# Shaping a nanobody against a HIT domain protein

The starting design is a 113-residue nanobody modelled against a HIT domain-containing protein from Actinomycetes. It sits across a short target strand and the neighbouring loops, using its framework as well as its complementarity-determining regions (CDRs). All structures and binding effects here are computed estimates that only experiments could confirm.

Target sequence: MLVDGCVFCQIVARRAPAQIIHEWPDALAIVPLQPVAPGHLLVLPVQHVRDFMADPAVTAAVALRAAEIAHRPCNLIASAGGAATQTVWHLHLHVVPRRSGDGLALPWSGSPEPAPAGGEEPDHG

Starting binder: EVQLVESGGGVVQPGGSLRLSCVASRITFSESNNAWYRQTPGNQRDWLATILRSGNTYYADSVKGRFTVSRDNAKNTVYLQMNSLRPEDTALYYCRDLTGNYWGQGTLVTVSS

Co-folded model of the target and the binder:
């Protein structure tokens, strides 16, 4: 019994509302409360696991389901831990549709980050 | 008792079109998320399309561009317009209310030359 206030467990049980796109026997696809793009989905396992490393077999099943529902072009994003912006401790994969000029940053395209060691103020001195 | 009743299935030649209907009793489709699925013998039900309460629609890759889900709130009816039908579209087609988790009984579509 590991469901202690998990909102995704409540959604799977239909005890909390959500915009459910589709349910497989092992996973659920929903619209996030604050989508970042049209078509942004969360794919999450019916089974409660905290993140994508906790049970790799569950992660593999959820990734399979995300791949079945996603459309090109998109990103598939999993976050583990608060520093990676995880706020719900039930595994969920973001399917984020992309379009040219959509303004959504990725780590290699200029996401907020700590300054590199040499990237601060002018250092002449 | 909630009932979802599909209709419009039948036999059609490849390349043809059919429109399926799903009529609900005791629920209001305009307040629900509704979806279409299909099943071939020996396989799990495959998700095809969803129309949300908002009217936003989502499609599986296999049918995107050929199938269109829509809803007529005045008739409490959800439709699946199926174009460019292929023999592999032969299946039992189901309507589902995802909000209350209810299923219809299915309507058979056969695409044969």
């Amino acid at each position: 019994m590991l469901v202690d206030g998990c909102v995704f467990c409540q959604i799977v049980a239909r005890r909390a509302p959500a915009q459910i796109i589709h349910e497989w026997p092992d996973a659920l696809a929903i619209v996030p409360l604050q989508p970042v793009a049209p078509g942004h989905l969360l794919v999450l396992p019916v089974q409660h696991v905290r993140d994508f490393m906790a049970d790799p077999a569950v992660t593999a099943a959820v990734a399979l389901r995300a791949a079945e529902i996603a459309h090109r072009p998109c990103n598939l994003i999993a976050s583990a831990g608060g520093a990676a912006t995880q706020t719900v401790w039930h595994l969920h994969l973001h399917v984020v549709p992309r379009r040219s000029g959509d303004g959504l940053a990725l780590p290699w395209s200029g996401s907020p980050e700590p300054a590199p060691a040499g990237g601060e103020e002018p250092d002449h001195g | 008792e909630v009932q979802l009743v599909e209709s419009g299935g039948g036999v059609v030649q490849p390349g043809g079109s059919l429109r399926l209907s799903c009529v609900a009793s005791r629920i209001t489709f305009s307040e629900s998320n509704n979806a279409w699925y299909r099943q071939t013998p020996g396989n799990q039900r495959d998700w095809l399309a969803t129309i949300l309460r908002s009217g936003n629609t989502y499609y599986a890759d296999s049918v995107k561009g050929r199938f269109t889900v829509s809803r007529d709130n005045a008739k409490n009816t959800v439709y699946l317009q199926m174009n460019s039908l292929r023999p592999e579209d032969t299946a039992l087609y189901y309507c589902r209310d995802l909000t209350g988790n209810y299923w219809g009984q299915g309507t058979l579509v056969t695409v044969s030359s």

Numbering is sequential along each chain, without an antibody scheme. The target's Ile21 and His22 lie at the centre, surrounded by the binder's Tyr37, Trp47, Thr50, Leu52, Tyr58 and Leu98. On one flank, binder Tyr59 and Asp61 hydrogen-bond to target His71. Elsewhere, CDR3 meets the target's oppositely charged Arg14 and Glu23.

Each round mutates the binder and compares the result with the parent sequence, the best design so far.

## Round 1: T50L+Y59I

The T50L+Y59I variant's predicted affinity falls sharply. In the parent's CDR2, Thr50 rests against target Ile21 and hydrogen-bonds to its backbone, while the Tyr59 backbone bonds to target His71. Leucine is larger than threonine and lacks its hydroxyl, which may spoil that fit. However, the variant has no reliable pose, and either mutation could be responsible.

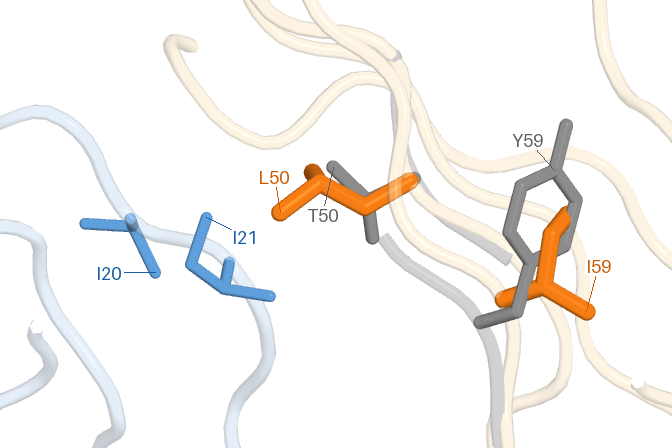
T50L+Y59I overlaid on the parent pose near target Ile20 and Ile21, with old side chains gray, new ones orange and target residues blue. Each close-up shows one of several predicted models, with close polar atoms joined by dashes; a bond that most other predictions lack is treated as absent in the text.

## Round 2: N33W

For the modelled complex, N33W is a strongly affinity-reducing change. Asn33, in CDR1, only grazes target Ala18, Gln19 and Ile20. Light contact need not mean spare room: the variant cannot be placed confidently, and tryptophan's double ring is probably too large here.

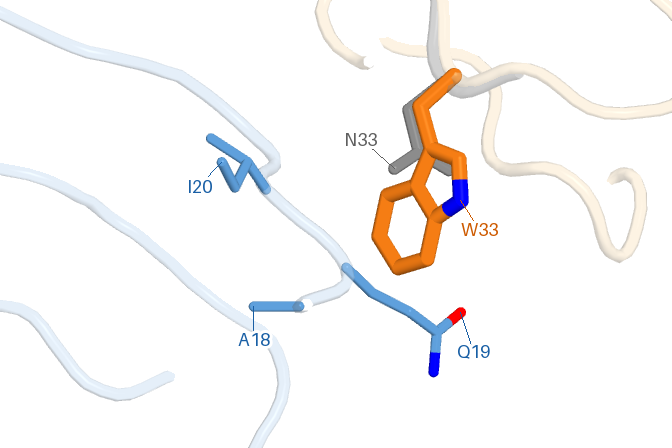
N33W overlaid on the parent pose beside target Ala18, Gln19 and Ile20.

## Round 3: S54N+L98Q

In this model, S54N+L98Q appears to leave the binder worse at binding. Ser54 in CDR2 hardly reaches target Gln19, whereas Leu98 in CDR3 lies against target Ile20, Ile21 and His22. Glutamine may fit that surface poorly, although the paired mutations and an uncertain pose leave the cause open.

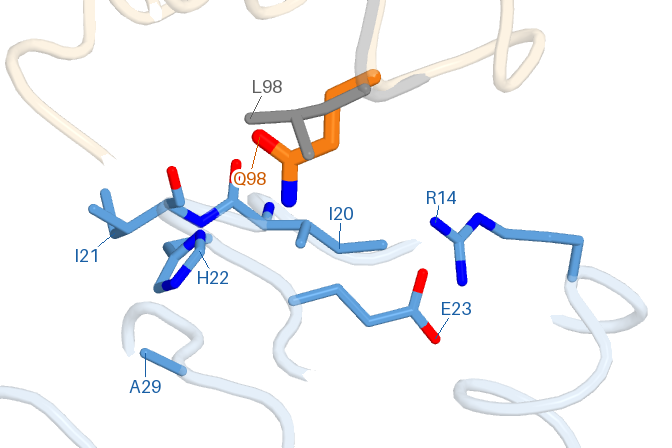
L98Q overlaid on the parent pose near target Ile20, Ile21 and His22.

## Round 4: N101D

With N101D, predicted affinity decreases. The parent's Asn101, in CDR3, leans on target Arg14, so a negative charge might seem suitable. Yet no dependable pose emerges. Target Glu23 is also nearby and may repel the aspartate.

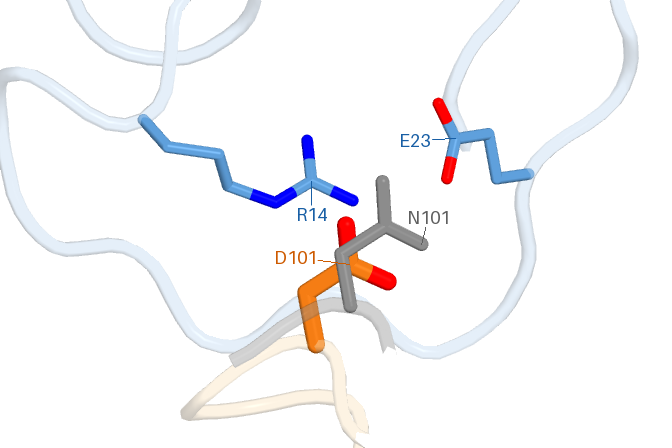
N101D beside target Arg14 and Glu23.

## Round 5: N101R

N101R is predicted to enhance affinity, and it joins the parent sequence. Arg101 keeps the contact with target Arg14, despite their like charges, and adds a salt bridge to target Glu23. That attraction plausibly outweighs the repulsion.

Elsewhere, binder Asn33 now packs against target Gln19, and binder Ser54 hydrogen-bonds to it. Binder Arg96 loses both its close approach to target Arg14 and its bond to the Glu23 backbone.

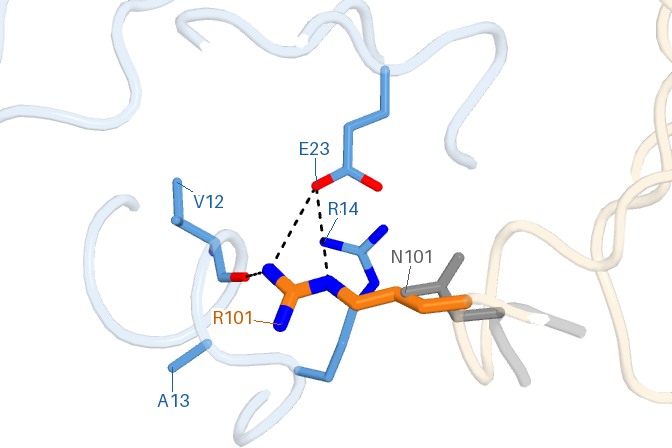
N101R with target Val12, Ala13, Arg14 and Glu23.

## Round 6: R53S+L98F

In this model, R53S+L98F appears to improve binding, and both mutations are carried forward. Phe98 keeps leucine's contacts with target Ile20, Ile21 and His22, along with a backbone hydrogen bond to target Arg14. Its broad ring may cover this surface more fully. In CDR2, Arg53 only brushes target Gln19, and its replacement makes no lasting contact.

Binder Arg96 regains its bond to the target's Glu23 backbone, while binder Ser54 loses its bond to Gln19. Neither mutation can be credited separately.

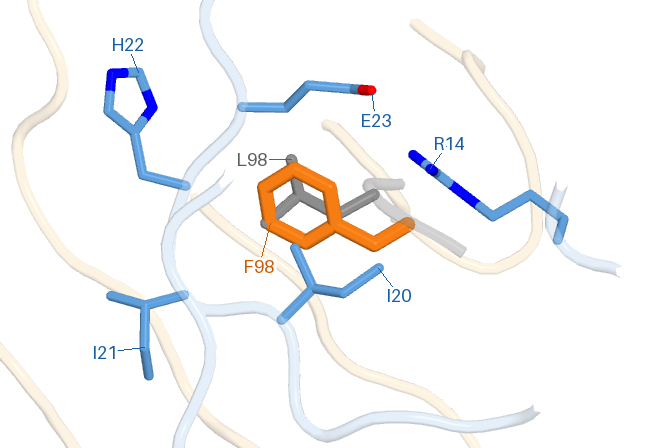
L98F among target Arg14, Ile20, Ile21 and His22.

## Round 7: A35Y+L52Y

The A35Y+L52Y variant's computed affinity drops steeply. Binder Ala35, in CDR1, just reaches target Ile21, and binder Leu52 sits against Gln19 and Ile21. Two tyrosines probably crowd the centre of the interface, though there is no trustworthy pose to confirm this.

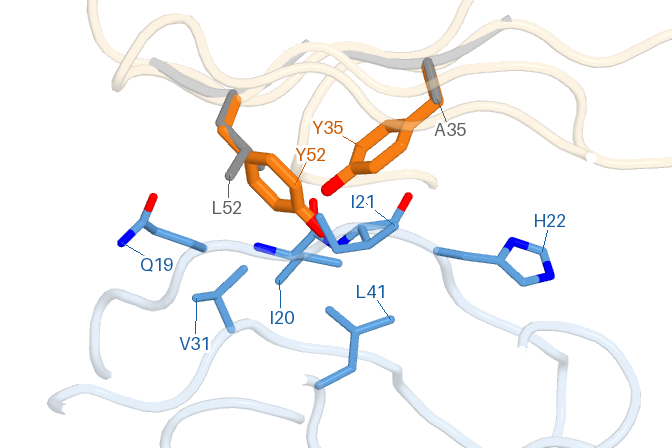
A35Y+L52Y overlaid on the parent pose around target Gln19, Ile21 and Val31.

## Round 8: F98Q

F98Q is a strongly affinity-reducing change in the prediction. It removes the ring that covers target Ile20, Ile21 and His22, and the binder's placement becomes uncertain. This single mutation supports the suspicion from round 3 that flexible, polar glutamine suits the site poorly.

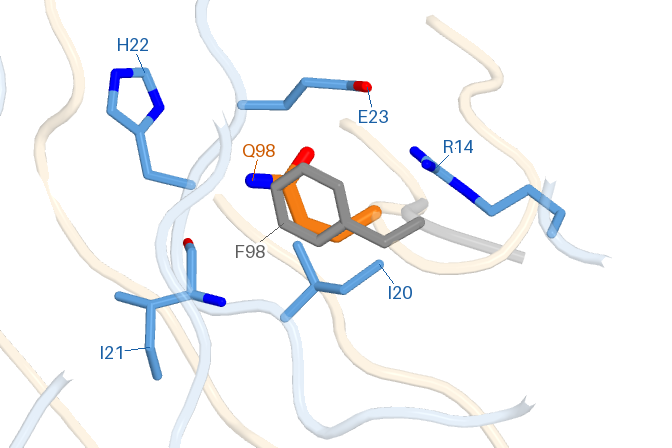
F98Q overlaid on the parent pose beside target Ile20, Ile21 and His22.

## Round 9: N33Y

In this model, N33Y appears to make binding much worse. The parent's Asn33 now hydrogen-bonds to the backbone of target Ala18 and rests on Gln19. Tyrosine, like tryptophan, yields no convincing pose, again suggesting too little room for an aromatic ring.

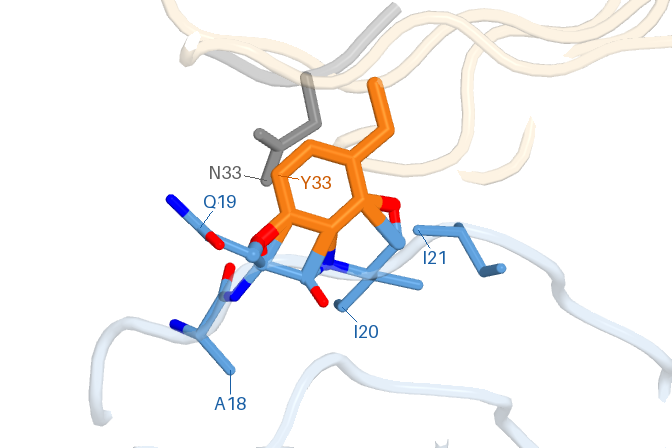
N33Y near target Ala18, Gln19, Ile20 and Ile21.

## Round 10: F98N+G100L

The F98N+G100L variant's predicted affinity is roughly maintained, and the parent sequence stays. Asn98 keeps the backbone bond to target Arg14 and the packing on Ile20, but trades packing on Ile21 and His22 for a hydrogen bond to the Ile21 backbone. In CDR3, Gly100 skims target Arg14, while Leu100 finds no steady partner.

The binder also gains hydrogen bonds from Ser54 to target Gln19 and from the Thr99 backbone to target Arg14, and its Tyr58 meets target Gly39. Its Arg96 loses the bond to the Glu23 backbone. The gains may offset the missing ring, so a polar residue can serve at position 98, at least alongside G100L.

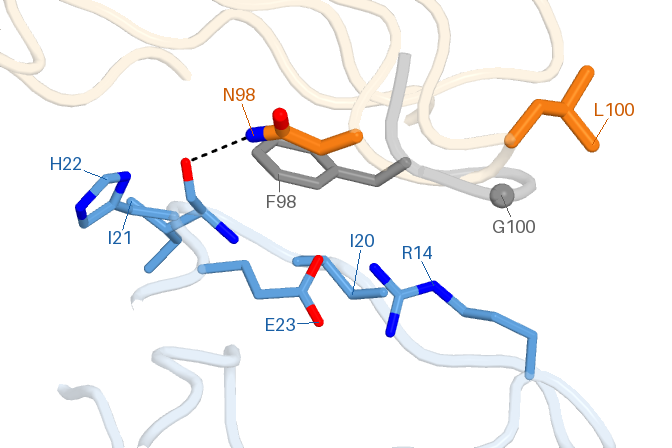
F98N+G100L with target Arg14, Ile20, Ile21 and His22.

## Round 11: T50I+L52T

For the modelled complex, T50I+L52T greatly reduces affinity. Isoleucine keeps the branching of binder Thr50 but has no hydroxyl to offer the target's Ile21 backbone. Threonine at position 52 is shorter and more polar than the leucine lying on target Gln19 and Ile21. Either loss could explain why no clear pose emerges.

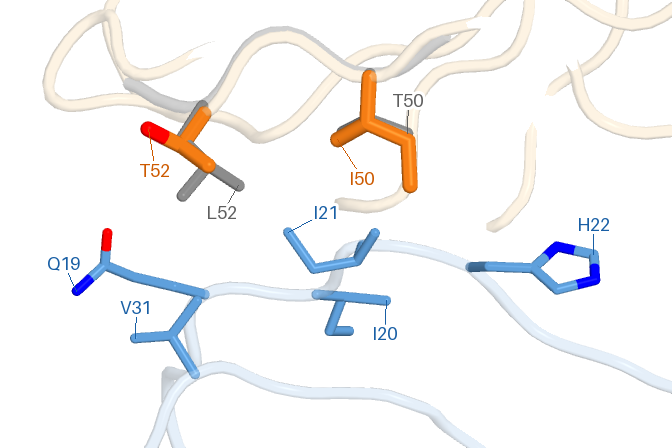
T50I+L52T overlaid on the parent pose near target Gln19, Ile21 and Val31.

## Round 12: T50I+Y59F

In this model, T50I+Y59F appears to leave the binder far worse at binding, with no reliable placement. Binder Tyr59 bonds to target His71 through its backbone, which phenylalanine retains. Suspicion therefore falls on losing the bond from binder Thr50 to target Ile21, although T50I is not tested alone.

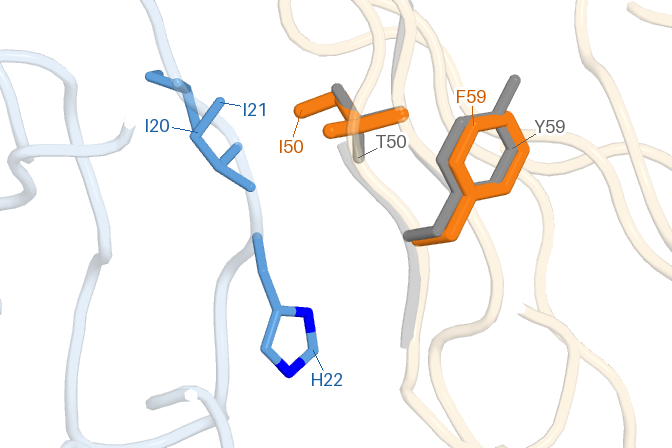
T50I+Y59F overlaid on the parent pose beside target Ile20, Ile21 and His22.

## Round 13: N33L+R101N

With N33L+R101N, expected affinity decreases markedly. Leucine's side chain cannot replace the hydrogen bond from binder Asn33 to the target's Ala18 backbone. The reversion at position 101 removes an arginine that bridges to target Glu23 and, in this parent, bonds to the Val12 backbone. The pose is unresolved, and both losses may contribute.

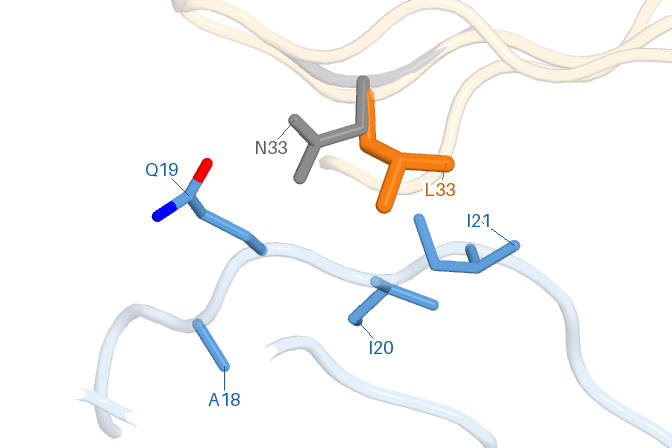
N33L overlaid on the parent pose near target Ala18, Gln19 and Ile20.

## Round 14: R101D

R101D is computed to be a strongly affinity-reducing change. It replaces the partner of target Glu23 and Val12 with a short, negative side chain, leaving no credible pose. Together with rounds 4 and 5, this suggests that complementing Glu23 matters more here than complementing target Arg14.

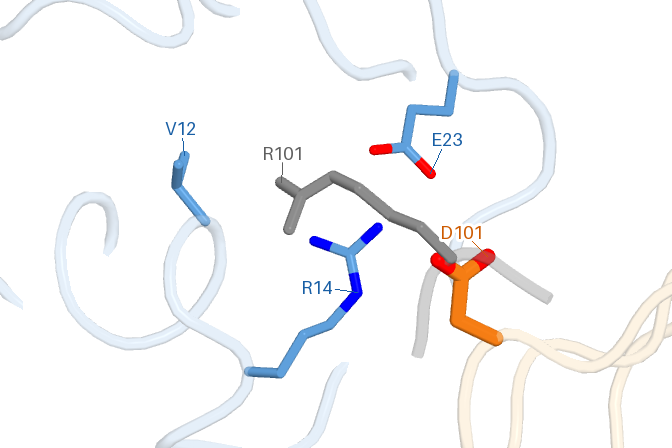
R101D with target Val12, Arg14 and Glu23.

## Round 15: Y58R+R96W

In this model, Y58R+R96W appears to weaken binding greatly. Tyr58 in CDR2 rests on target Ile21, while Arg96 in CDR3 holds target Glu23 through a salt bridge and a bond to its backbone. The variant cannot be positioned reliably, perhaps because it puts charge against a hydrophobic patch while removing charge from an ion pair.

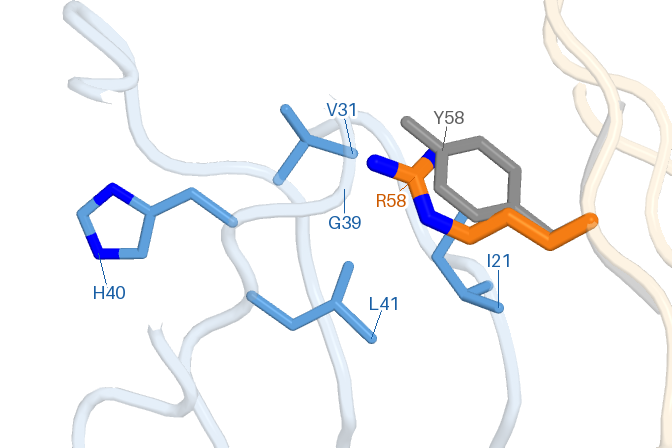
Y58R overlaid on the parent pose near target Ile21, Val31 and Leu41.

## Round 16: N33S+L52I

The N33S+L52I variant's predicted affinity increases, and it becomes the parent sequence. The small Ser33 hydrogen-bonds to the backbone of target Ile20, replacing asparagine's contacts with Ala18 and Gln19. Ile52 stays against target Gln19 but exchanges Ile21 for Val31, another hydrophobic partner.

Binder Trp47 gains a bond to the target's Ile21 backbone, and binder Ser53 bonds to Gln19 through both backbone and side chain. Binder Arg96 loses its bond to the Glu23 backbone. Together, these modest changes of shape may let the surfaces settle more closely.

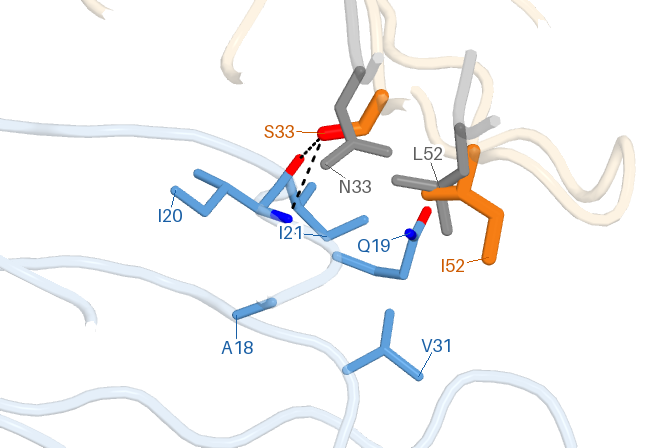
N33S+L52I among target Ala18, Gln19, Ile20, Ile21 and Val31.

## Round 17: I52D+R96Q

For the modelled complex, I52D+R96Q is a severely affinity-reducing change. Aspartate brings charge to the spot where binder Ile52 touches target Gln19 and Val31, and neutral glutamine cannot keep Arg96's salt bridge to target Glu23. Both are plausible costs, but the variant offers no dependable structure to inspect.

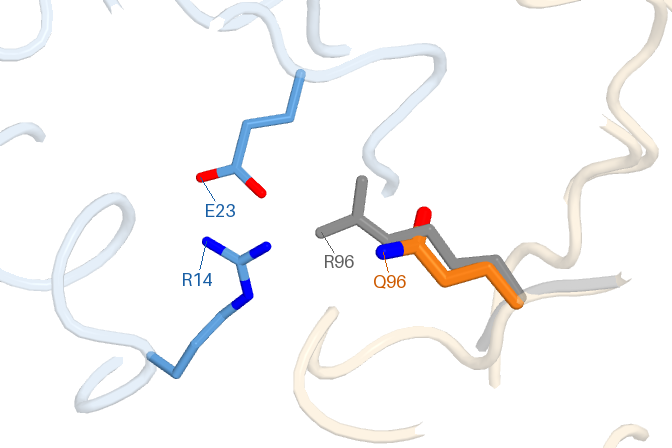
R96Q overlaid on the parent pose beside target Arg14 and Glu23.

## Round 18: I52K+S53T

In this model, I52K+S53T appears to leave binding much poorer. A long, charged lysine replaces the compact isoleucine beside target Val31, and threonine's extra methyl may disturb the bonds from binder Ser53 to target Gln19. With the pose uncertain, their shares of the loss remain unknown.

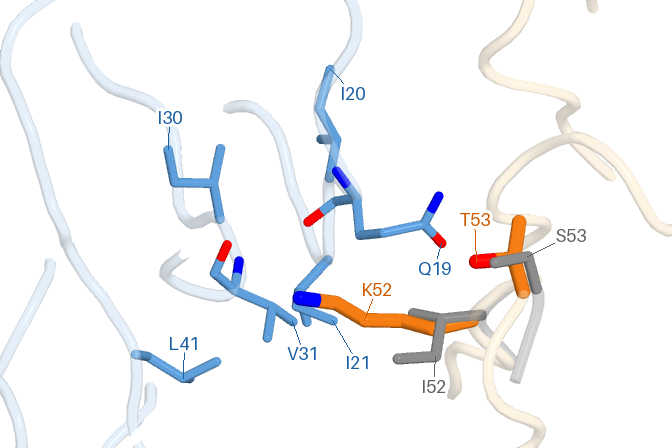
I52K+S53T overlaid on the parent pose near target Gln19, Ile21 and Val31.

## The resulting design

The best design comes from round 16 and carries N33S+L52I+R53S+L98F+N101R. It is predicted to bind far better than the starting design, with moderate confidence in the modelled interface.

Final binder: EVQLVESGGGVVQPGGSLRLSCVASRITFSESSNAWYRQTPGNQRDWLATIISSGNTYYADSVKGRFTVSRDNAKNTVYLQMNSLRPEDTALYYCRDFTGRYWGQGTLVTVSS

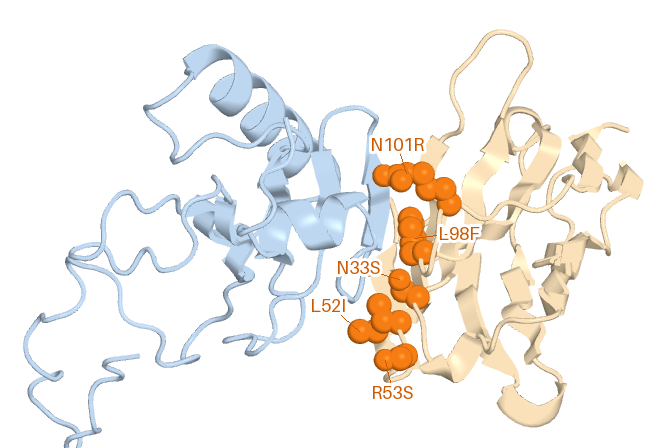
The final complex, with the target pale blue, the binder pale orange and side chains that differ from the start as orange spheres.

## What this target wants from a binder

The predictions favor a snug, largely hydrophobic cover over target Ile20, Ile21, His22 and Val31, supplied by binder Tyr37, Trp47, Ile52, Tyr58 and Phe98. Asparagine is tolerated at position 98 alongside G100L, whereas glutamine fares poorly.

They also favor small hydrogen-bonding side chains on the binder: Ser33 and Thr50 for the target's backbone, and Ser53 for its Gln19. On the flanks, binder Arg96 and Arg101 pair with target Glu23 despite nearby Arg14, while binder Asp61 and the Tyr59 backbone hold target His71. Of the retained mutations, only N101R shows its predicted benefit in isolation.

The clearest things to avoid in the binder are large aromatics at position 33, glutamine at 98 and aspartate at 101. On the weaker evidence of paired mutations, the predictions also disfavor bulk at 35, leucine or isoleucine at 50, charged, polar or aromatic residues at 52, arginine at 58 and the loss of Arg96.